Client: The target is an archaeal dinitrogenase iron-molybdenum cofactor biosynthesis domain-containing protein: MRFAIAVSGIKVSGPGEAGEILVYDMDESSKLLESYENPALTVLTARGIAMIKSVIDKGVEKLVISGIGDHAFEYAAGRIELLNGHGMSRDEVLAKILKGELEQVKVASHRVGHHHTHS

The starting minibinder is: MSERFRRLKREYEALIDYLEFMYERGKTAEDFQRFKKSDDFQNLDDESKKLVVEYMNEELGLKVRLN

This is the structural model for those sequences.
Amino acid sequence: MRFAIAVSGIKVSGPGEAGEILVYDMDESSKLLESYENPALTVLTARGIAMIKSVIDKGVEKLVISGIGDHAFEYAAGRIELLNGHGMSRDEVLAKILKGELEQVKVASHRVGHHHTHS
Amino acid sequence: MSERFRRLKREYEALIDYLEFMYERGKTAEDFQRFKKSDDFQNLDDESKKLVVEYMNEELGLKVRLN
């Protein structure tokens, strides 16, 4: 089983804004398999969806993020499990995910309202 | 599928995948009209907006207006 963490530096980040995606093997060692630049950073539209598509294409079953927009959330539903890493570092995620201590993202986050209008 | 639509899909892979996903999930023409109000659609240039609406109508069989 594979899981991924969206990060900006050492901190968990969101699908449309993370700098890179870290892909791990969740077998007995949580080995880092690859890291890659977030494809959302190079597209004009559907940015969060582009990132979700990239991790699905890599066979990722669990994705750790901080926040997610409505369309990316709908796109991910039933295809990949979303885990809440808000406020965590990559290393905190690694310690918690093996213990099943990360909460599922059940709804899209609403920080999008501040994003749309700079309100 | 026409060559202009193959080019659209290559250029806007994630967007078109999302539209096809909406279609596969049984979203209505009203849902696609509402999608046109999103930033994901509104941030396209006018030529691309027209092509995306044409894709919805010609390839997905919807009746979506350009505006």

Consultant: All structures and outcomes here are computed predictions, with no binding measurements behind them.

Client: The first variant makes Tyr18Phe and Arg34Glu in the binder. Tyr18, on helix 2, lies against target Ile49, His71 and Tyr75 and hydrogen-bonds to target Glu74, while Arg34 has no steady contact. Does it retain, exceed or fall short of the starting binding?

Consultant: It is predicted to exceed it, and becomes the working design. Phe18 keeps the ring contacts without the hydrogen bond, and binder Arg25 loses its bond to the target Ala77 backbone. The hydroxyl seems dispensable, though either mutation could explain the gain.

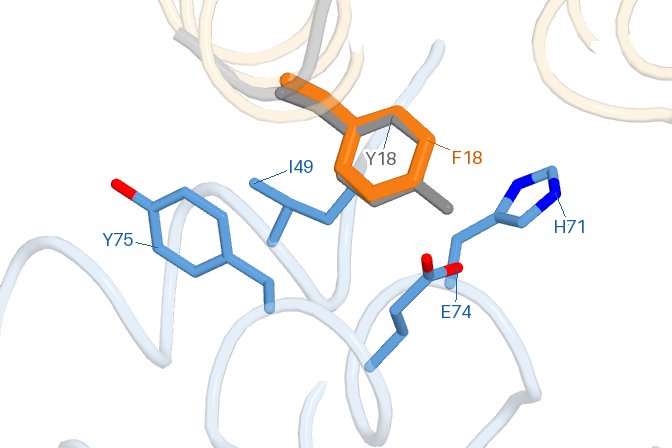
Tyr18Phe beside target Ile49, His71, Glu74 and Tyr75, with the old side chain gray, the new one orange and target residues blue. Throughout, dashed lines are the polar contacts of just the one model drawn; the discussion ignores those that don't recur across predictions.

Client: Do Arg4Lys, Phe18Tyr and Asp45Pro make the association less stable? Of these, only Phe18 steadily touches the target.

Consultant: No, predicted stability is about the same, so the working design stands. Tyr18 regains its bond to target Glu74, while binder Lys27 loses a salt bridge to that residue. Pro45, in a loop, meets target Leu44. These changes may offset one another.

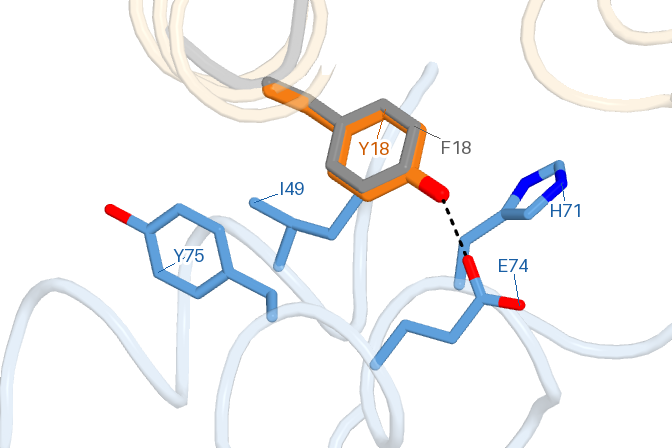
Phe18Tyr with target Ile49, His71, Glu74 and Tyr75.

Client: Is Phe18Tyr with Glu13Pro an upgrade? Glu13, on helix 2, rests against target Lys53.

Consultant: No, a predicted downgrade. Tyr18 again bonds to target Glu74, but Pro13 has no lasting contact. Proline lacks a backbone amide hydrogen and may disturb the helix, although the tyrosine could share the blame.

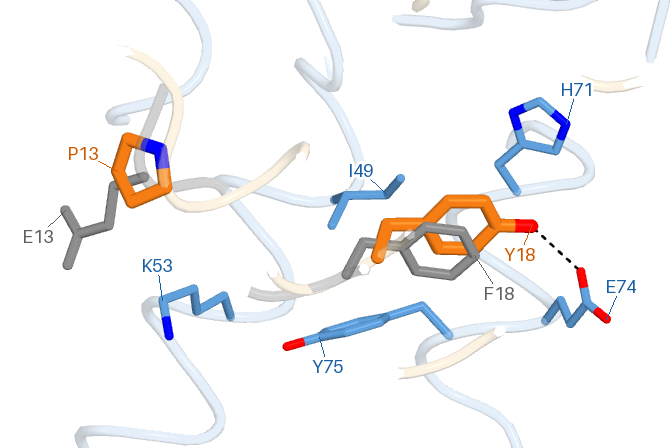
Phe18Tyr and Glu13Pro with target Ile49, Lys53, His71, Glu74 and Tyr75.

Client: Do Phe18Ser and Asp39Glu leave binding intact? Phe18 sits against target Ile49, His71 and Tyr75, and Asp39, on helix 4, grazes target Thr45.

Consultant: No, predicted binding is severely impaired, and the binder has no reliable placement. Small, polar serine probably cannot cover the largely hydrophobic patch as a ring does, though its effect isn't isolated.

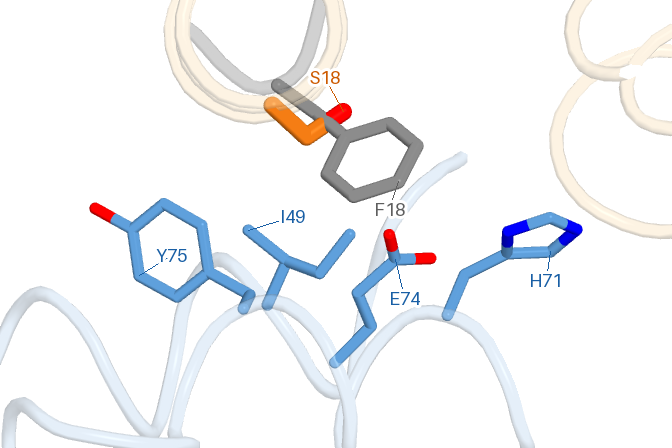
Phe18Ser with target Ile49, His71, Glu74 and Tyr75.

Client: How does a variant with Glu13Asn, Arg25Val and Asp39Pro compare? Glu13 touches target Lys53, Arg25 sits near the similarly charged target Arg79, and Asp39 brushes target Thr45.

Consultant: It falls far short of the working design's predicted binding. The pose is too uncertain for contacts to explain why, but any relief of charge repulsion appears to be outweighed, perhaps by proline straining helix 4.

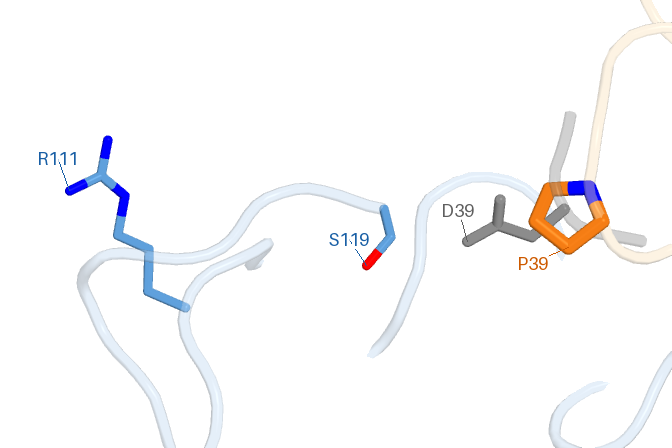
Asp39Pro with target Arg111 and Ser119.

Client: Do Phe18Leu and Phe21Leu make the association less stable? Phe21 sits a helical turn beyond Phe18, against target Glu74, Tyr75 and Arg79.

Consultant: Yes, the modelled association is much less stable, with no dependable pose. Leucine is still hydrophobic, so shape or aromatic character probably matters in at least one of these positions.

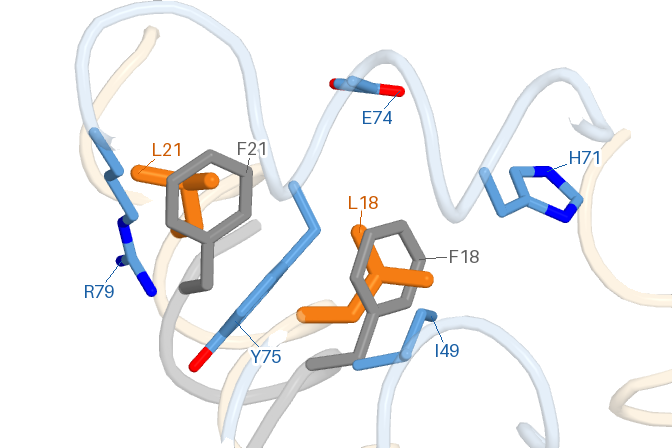
Phe18Leu and Phe21Leu with target Ile49, His71, Glu74, Tyr75 and Arg79.

Client: Is Phe18Leu an upgrade alongside Glu13Ala and Ser38Asn? Glu13 contacts target Lys53, and Ser38, in a loop, just reaches target His71.

Consultant: No, a large predicted downgrade, with the binder's position unresolved. Binder Phe21 is present this time, so suspicion falls on the shared Phe18Leu. Branched leucine may fit the target's His71 and Tyr75 less well than a flat ring.

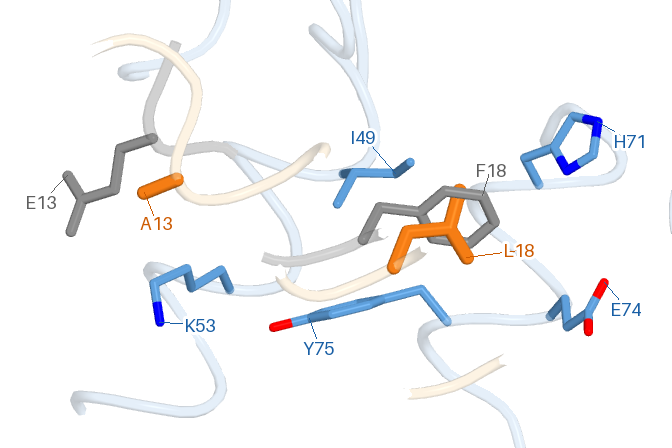
Phe18Leu and Glu13Ala with target Ile49, Lys53, His71, Glu74 and Tyr75.

Client: Do Phe21Gln, Phe35Tyr and Leu44Phe leave binding intact? Phe21 meets target Glu74, Tyr75 and Arg79, Phe35 on helix 3 meets target His71, and the binder's Leu44 meets target Thr45.

Consultant: No, they greatly impair predicted binding. Tyr35 and Phe44 keep their partners, but Gln21 holds only target Tyr75. Despite some new packing nearby, binder Asp17 loses its salt bridge to target Lys53, and binder Asp40 its hydrogen bond to target His71. Those polar links may be worth more than the added packing.

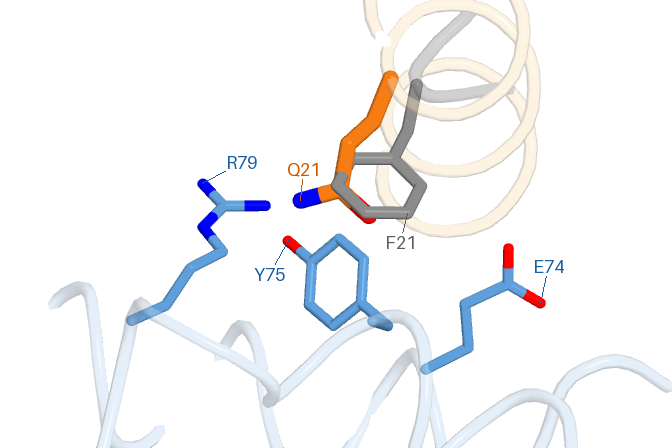
Phe21Gln with target Glu74, Tyr75 and Arg79.

Client: Does a variant with Glu13Asp, Arg25Ile and Lys27Phe match, beat or trail the working design? Glu13 touches target Lys53, Arg25 is near target Arg79, and Lys27, in a loop, forms a salt bridge with target Glu74.

Consultant: It trails far behind in predicted binding, and no clear pose emerges. Phenylalanine cannot form that salt bridge, and isoleucine is less helix-friendly than arginine. Either might contribute.

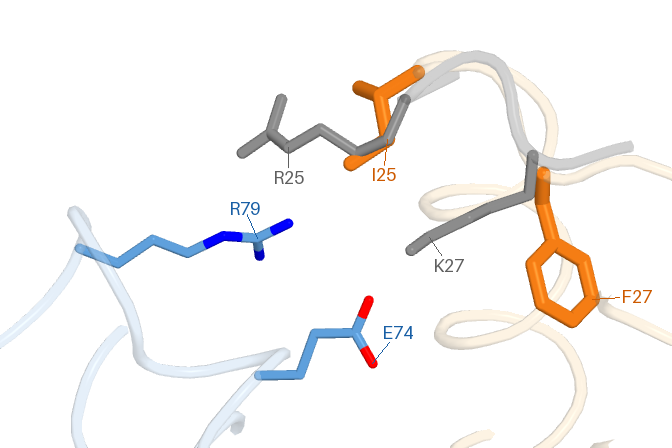
Arg25Ile and Lys27Phe, laid onto the earlier design's pose, with target Glu74 and Arg79.

Client: Do Phe18Gly and Leu44Phe destabilize the association? Phe18 covers target Ile49, His71 and Tyr75, while binder Leu44 leans on target Thr45.

Consultant: Yes, predicted stability drops sharply, leaving no trustworthy placement. Glycine removes the side chain altogether and tends to loosen helices, which fits the idea that binder position 18 needs a ring.

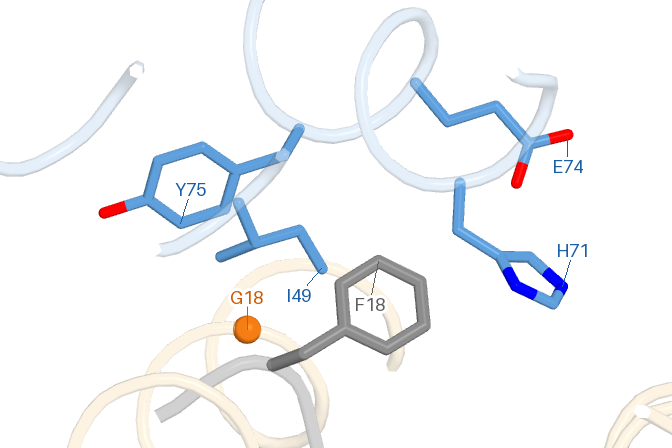
Phe18Gly with target Ile49, His71, Glu74 and Tyr75.

Client: Are Leu15Asn, Phe35Met and Phe41Tyr an upgrade? Leu15 rests on target Thr45, which Phe41 only skims, and Phe35 contacts target His71.

Consultant: No, a steep predicted downgrade, without a settled pose. These hydrophobic residues sit on three different binder helices, so changing them might disturb the fold as well as the interface.

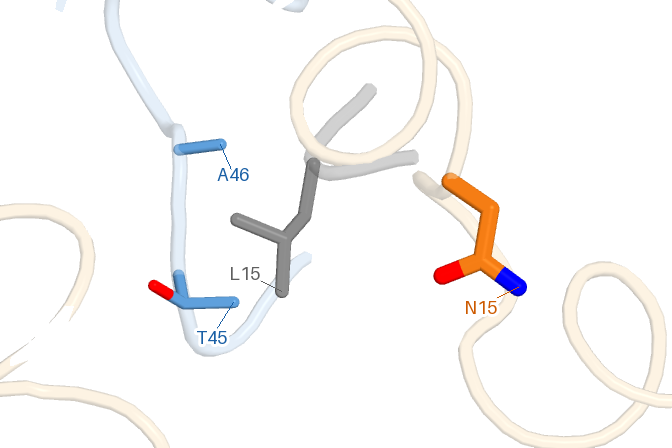
Leu15Asn, laid onto the earlier design's pose, with target Thr45 and Ala46.

Client: Do Lys37Glu on helix 3 and Val52Ile on helix 5 leave binding intact? Neither original residue consistently touches the target.

Consultant: No, they impair predicted binding. Glu37 grazes target Gly113, Ile52 makes no steady contact, and binder Leu15 shifts from target Thr45 to Ala46. These small changes don't clearly explain the loss.

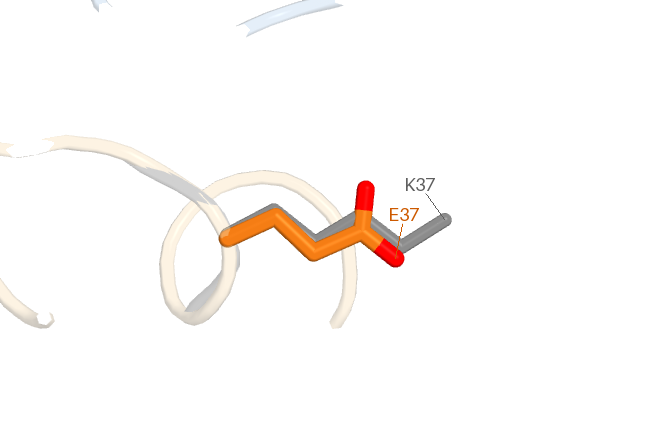
Lys37Glu, with the old binder laid onto the new pose and no target residue close enough to draw.

Client: Does a variant with Phe21Val, Tyr23His and Asp45Pro retain, exceed or fall short of the working design's binding? Phe21 lies against target Glu74, Tyr75 and Arg79, while the other two lack steady contacts.

Consultant: It is predicted to exceed it by far, and all three mutations enter the working design. Val21 touches only target Tyr75, His23 has no steady partner, and Pro45 meets target Leu44. Binder Asp17 now also reaches target Tyr75, while target Glu74 gains packing from binder Phe18 and a hydrogen bond to its backbone from binder Arg25. The smaller valine may let helix 2 settle closer. Pro45 made the same contact earlier with no net gain, but in different company, so the credit can't be assigned.

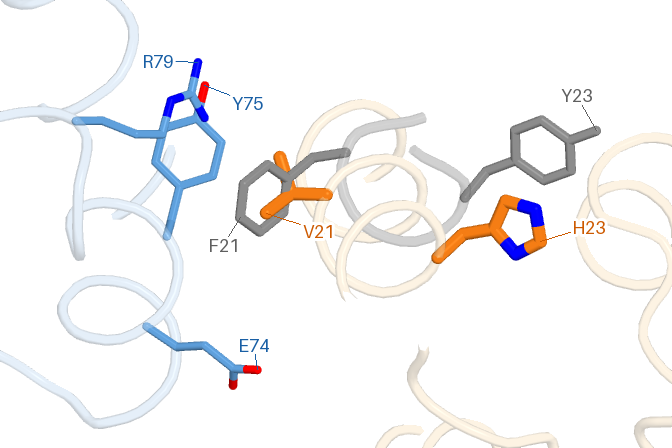
Phe21Val and Tyr23His with target Glu74, Tyr75 and Arg79.

Client: Do Ala14Ile, Asp17Pro and Phe18Leu make the association less stable? Ala14 sits against target Ile49 and Ala50, Asp17 bonds to target Lys53 and Tyr75, and Phe18 covers target Ile49, His71, Glu74 and Tyr75.

Consultant: Yes, far less stable in the prediction, with no credible pose. Isoleucine may crowd a snug spot, proline removes a charge and may kink helix 2, and leucine again replaces the ring.

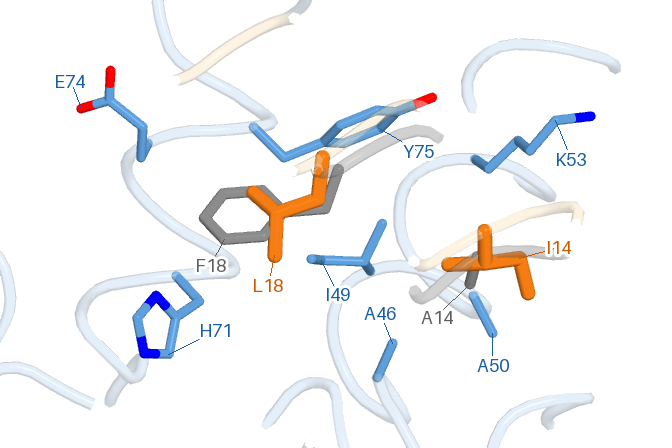
Phe18Leu and Ala14Ile with target Ala46, Ile49, Ala50, Lys53, His71, Glu74 and Tyr75.

Client: Are Ala14Gly, Asp17Asn and Pro45Ser an upgrade? Ala14 faces target Ile49 and Ala50, Asp17 pairs with target Lys53, and Pro45 touches target Leu44.

Consultant: No, a major predicted downgrade, and the placement is uncertain. Asparagine has roughly aspartate's shape but no charge for the salt bridge, while glycine and serine offer less packing and more flexibility. Any of these could matter.

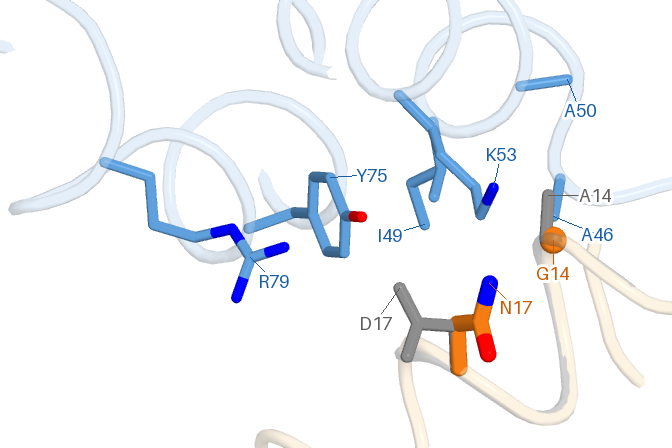
Asp17Asn and Ala14Gly with target Ala46, Ile49, Ala50, Lys53, Tyr75 and Arg79.

Client: Do Leu15Lys and Leu44Met leave binding intact? Both binder leucines press against target Thr45.

Consultant: No, expected binding suffers badly, with no reliable pose. The leucines plausibly give threonine's methyl group a nonpolar surround, where a charged lysine would be costly, though methionine may contribute too.

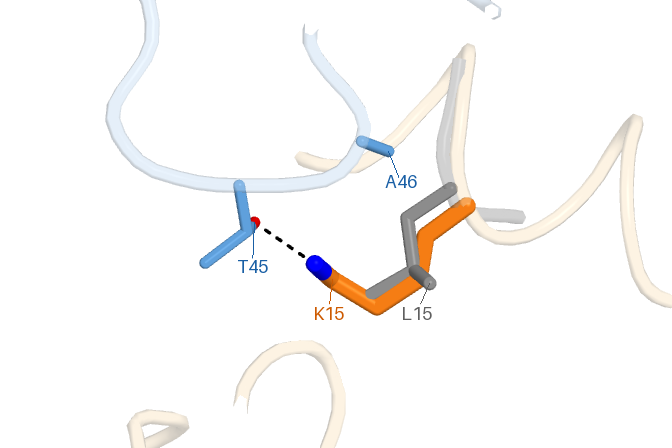
Leu15Lys with target Thr45 and Ala46.

Client: How does a variant with Met22Arg, Asn43Phe and Pro45Leu compare? Met22 brushes target Glu74, and target Leu44 is touched lightly by Asn43 and more fully by Pro45.

Consultant: It falls well short in predicted binding, a large loss with no dependable contacts to explain it. One possibility is that the binder's loop benefits from proline's rigidity.

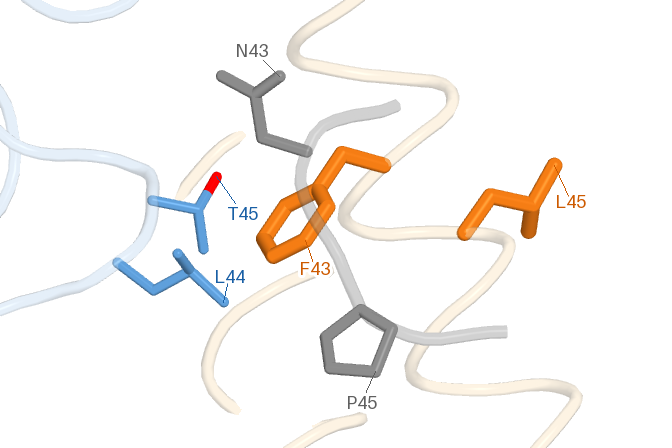
Asn43Phe and Pro45Leu, laid onto the earlier design's pose, with target Leu44 and Thr45.

Client: Do Tyr12Ile and Asp40Val make the association less stable? Tyr12 rests on target Thr45. Asp40, on helix 4, hydrogen-bonds to target His71 and the target Ala46 backbone, and through its own backbone to target Thr45.

Consultant: Yes, computed stability is much lower. Ile12 loses its contact, and binder Asp17 no longer lies against target Tyr75. Val40 keeps the backbone bond to target Thr45 and touches target Ala46, but the other two hydrogen bonds vanish. Valine's side chain cannot accept them, which probably explains part of the loss.

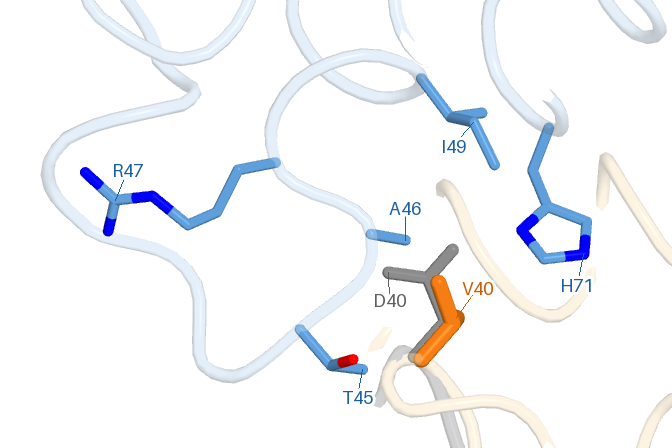
Asp40Val with target Thr45, Ala46, Arg47, Ile49 and His71.

Client: Are Phe18Tyr, Asp39Tyr and Asp40Ser an upgrade? Phe18 covers the patch around target Tyr75, Asp39 skims target Thr45, and Asp40 makes the bonds just described.

Consultant: No, a predicted downgrade. Tyr18 hydrogen-bonds to target Glu74, which binder Met22 now lies against, and Tyr39 still only skims target Thr45. Ser40 keeps the bonds to target Thr45 and Ala46 but not His71, so serine may be only a partial substitute for aspartate.

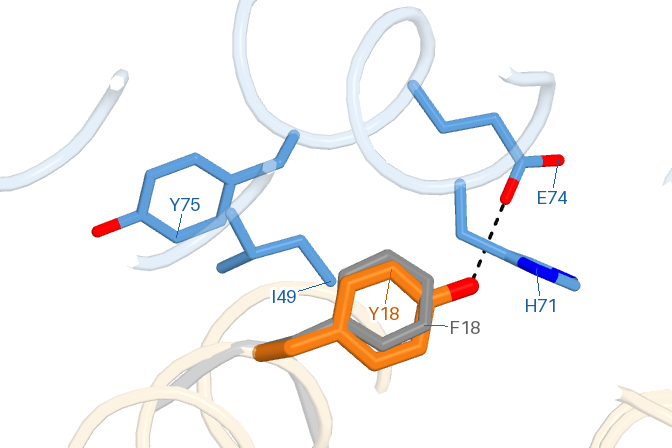
Phe18Tyr with target Ile49, His71, Glu74 and Tyr75.

Client: Which design is best overall?

Consultant: The one carrying Tyr18Phe, Phe21Val, Tyr23His, Arg34Glu and Asp45Pro. It is predicted to bind far better than the start, with a confidently modelled interface: MSERFRRLKREYEALIDFLEVMHERGKTAEDFQEFKKSDDFQNLPDESKKLVVEYMNEELGLKVRLN

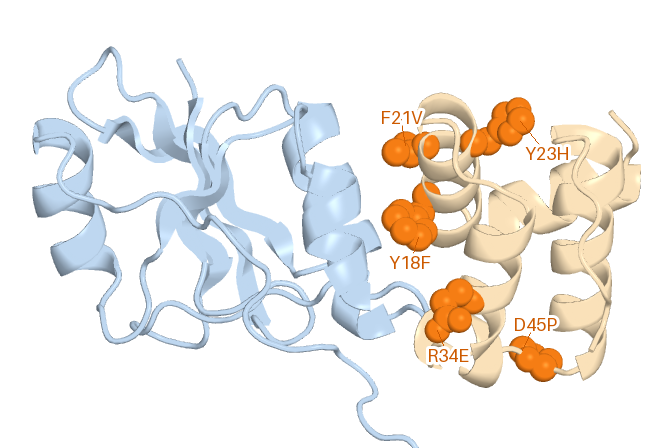
The whole final complex, target pale blue and binder pale orange, with side chains that differ from the start as orange spheres.

Client: What does this target want from a binder?

Consultant: The predictions favor an aromatic ring at binder position 18, against target Ile49, His71, Glu74 and Tyr75, with phenylalanine in the best design and tyrosine the only alternative to escape a large loss. Along the same helix, they favor small Ala14 against target Ile49 and Ala50, acidic Asp17 for target Lys53, and compact Val21 on target Tyr75. Binder Arg25 and Lys27 add polar links around target Glu74.

At the target's loop, they favor binder Tyr12, Leu15 and Leu44 packed around target Thr45, binder Pro45 against target Leu44, and binder Asp40 hydrogen-bonding to both that loop and target His71.

They disfavor variants that remove the binder's ring at 18, put polar residues at 15, replace the aspartates at 17 or 40, or bring proline into the contacting helices. Because the mutations come in groups, each single-position preference remains an inference.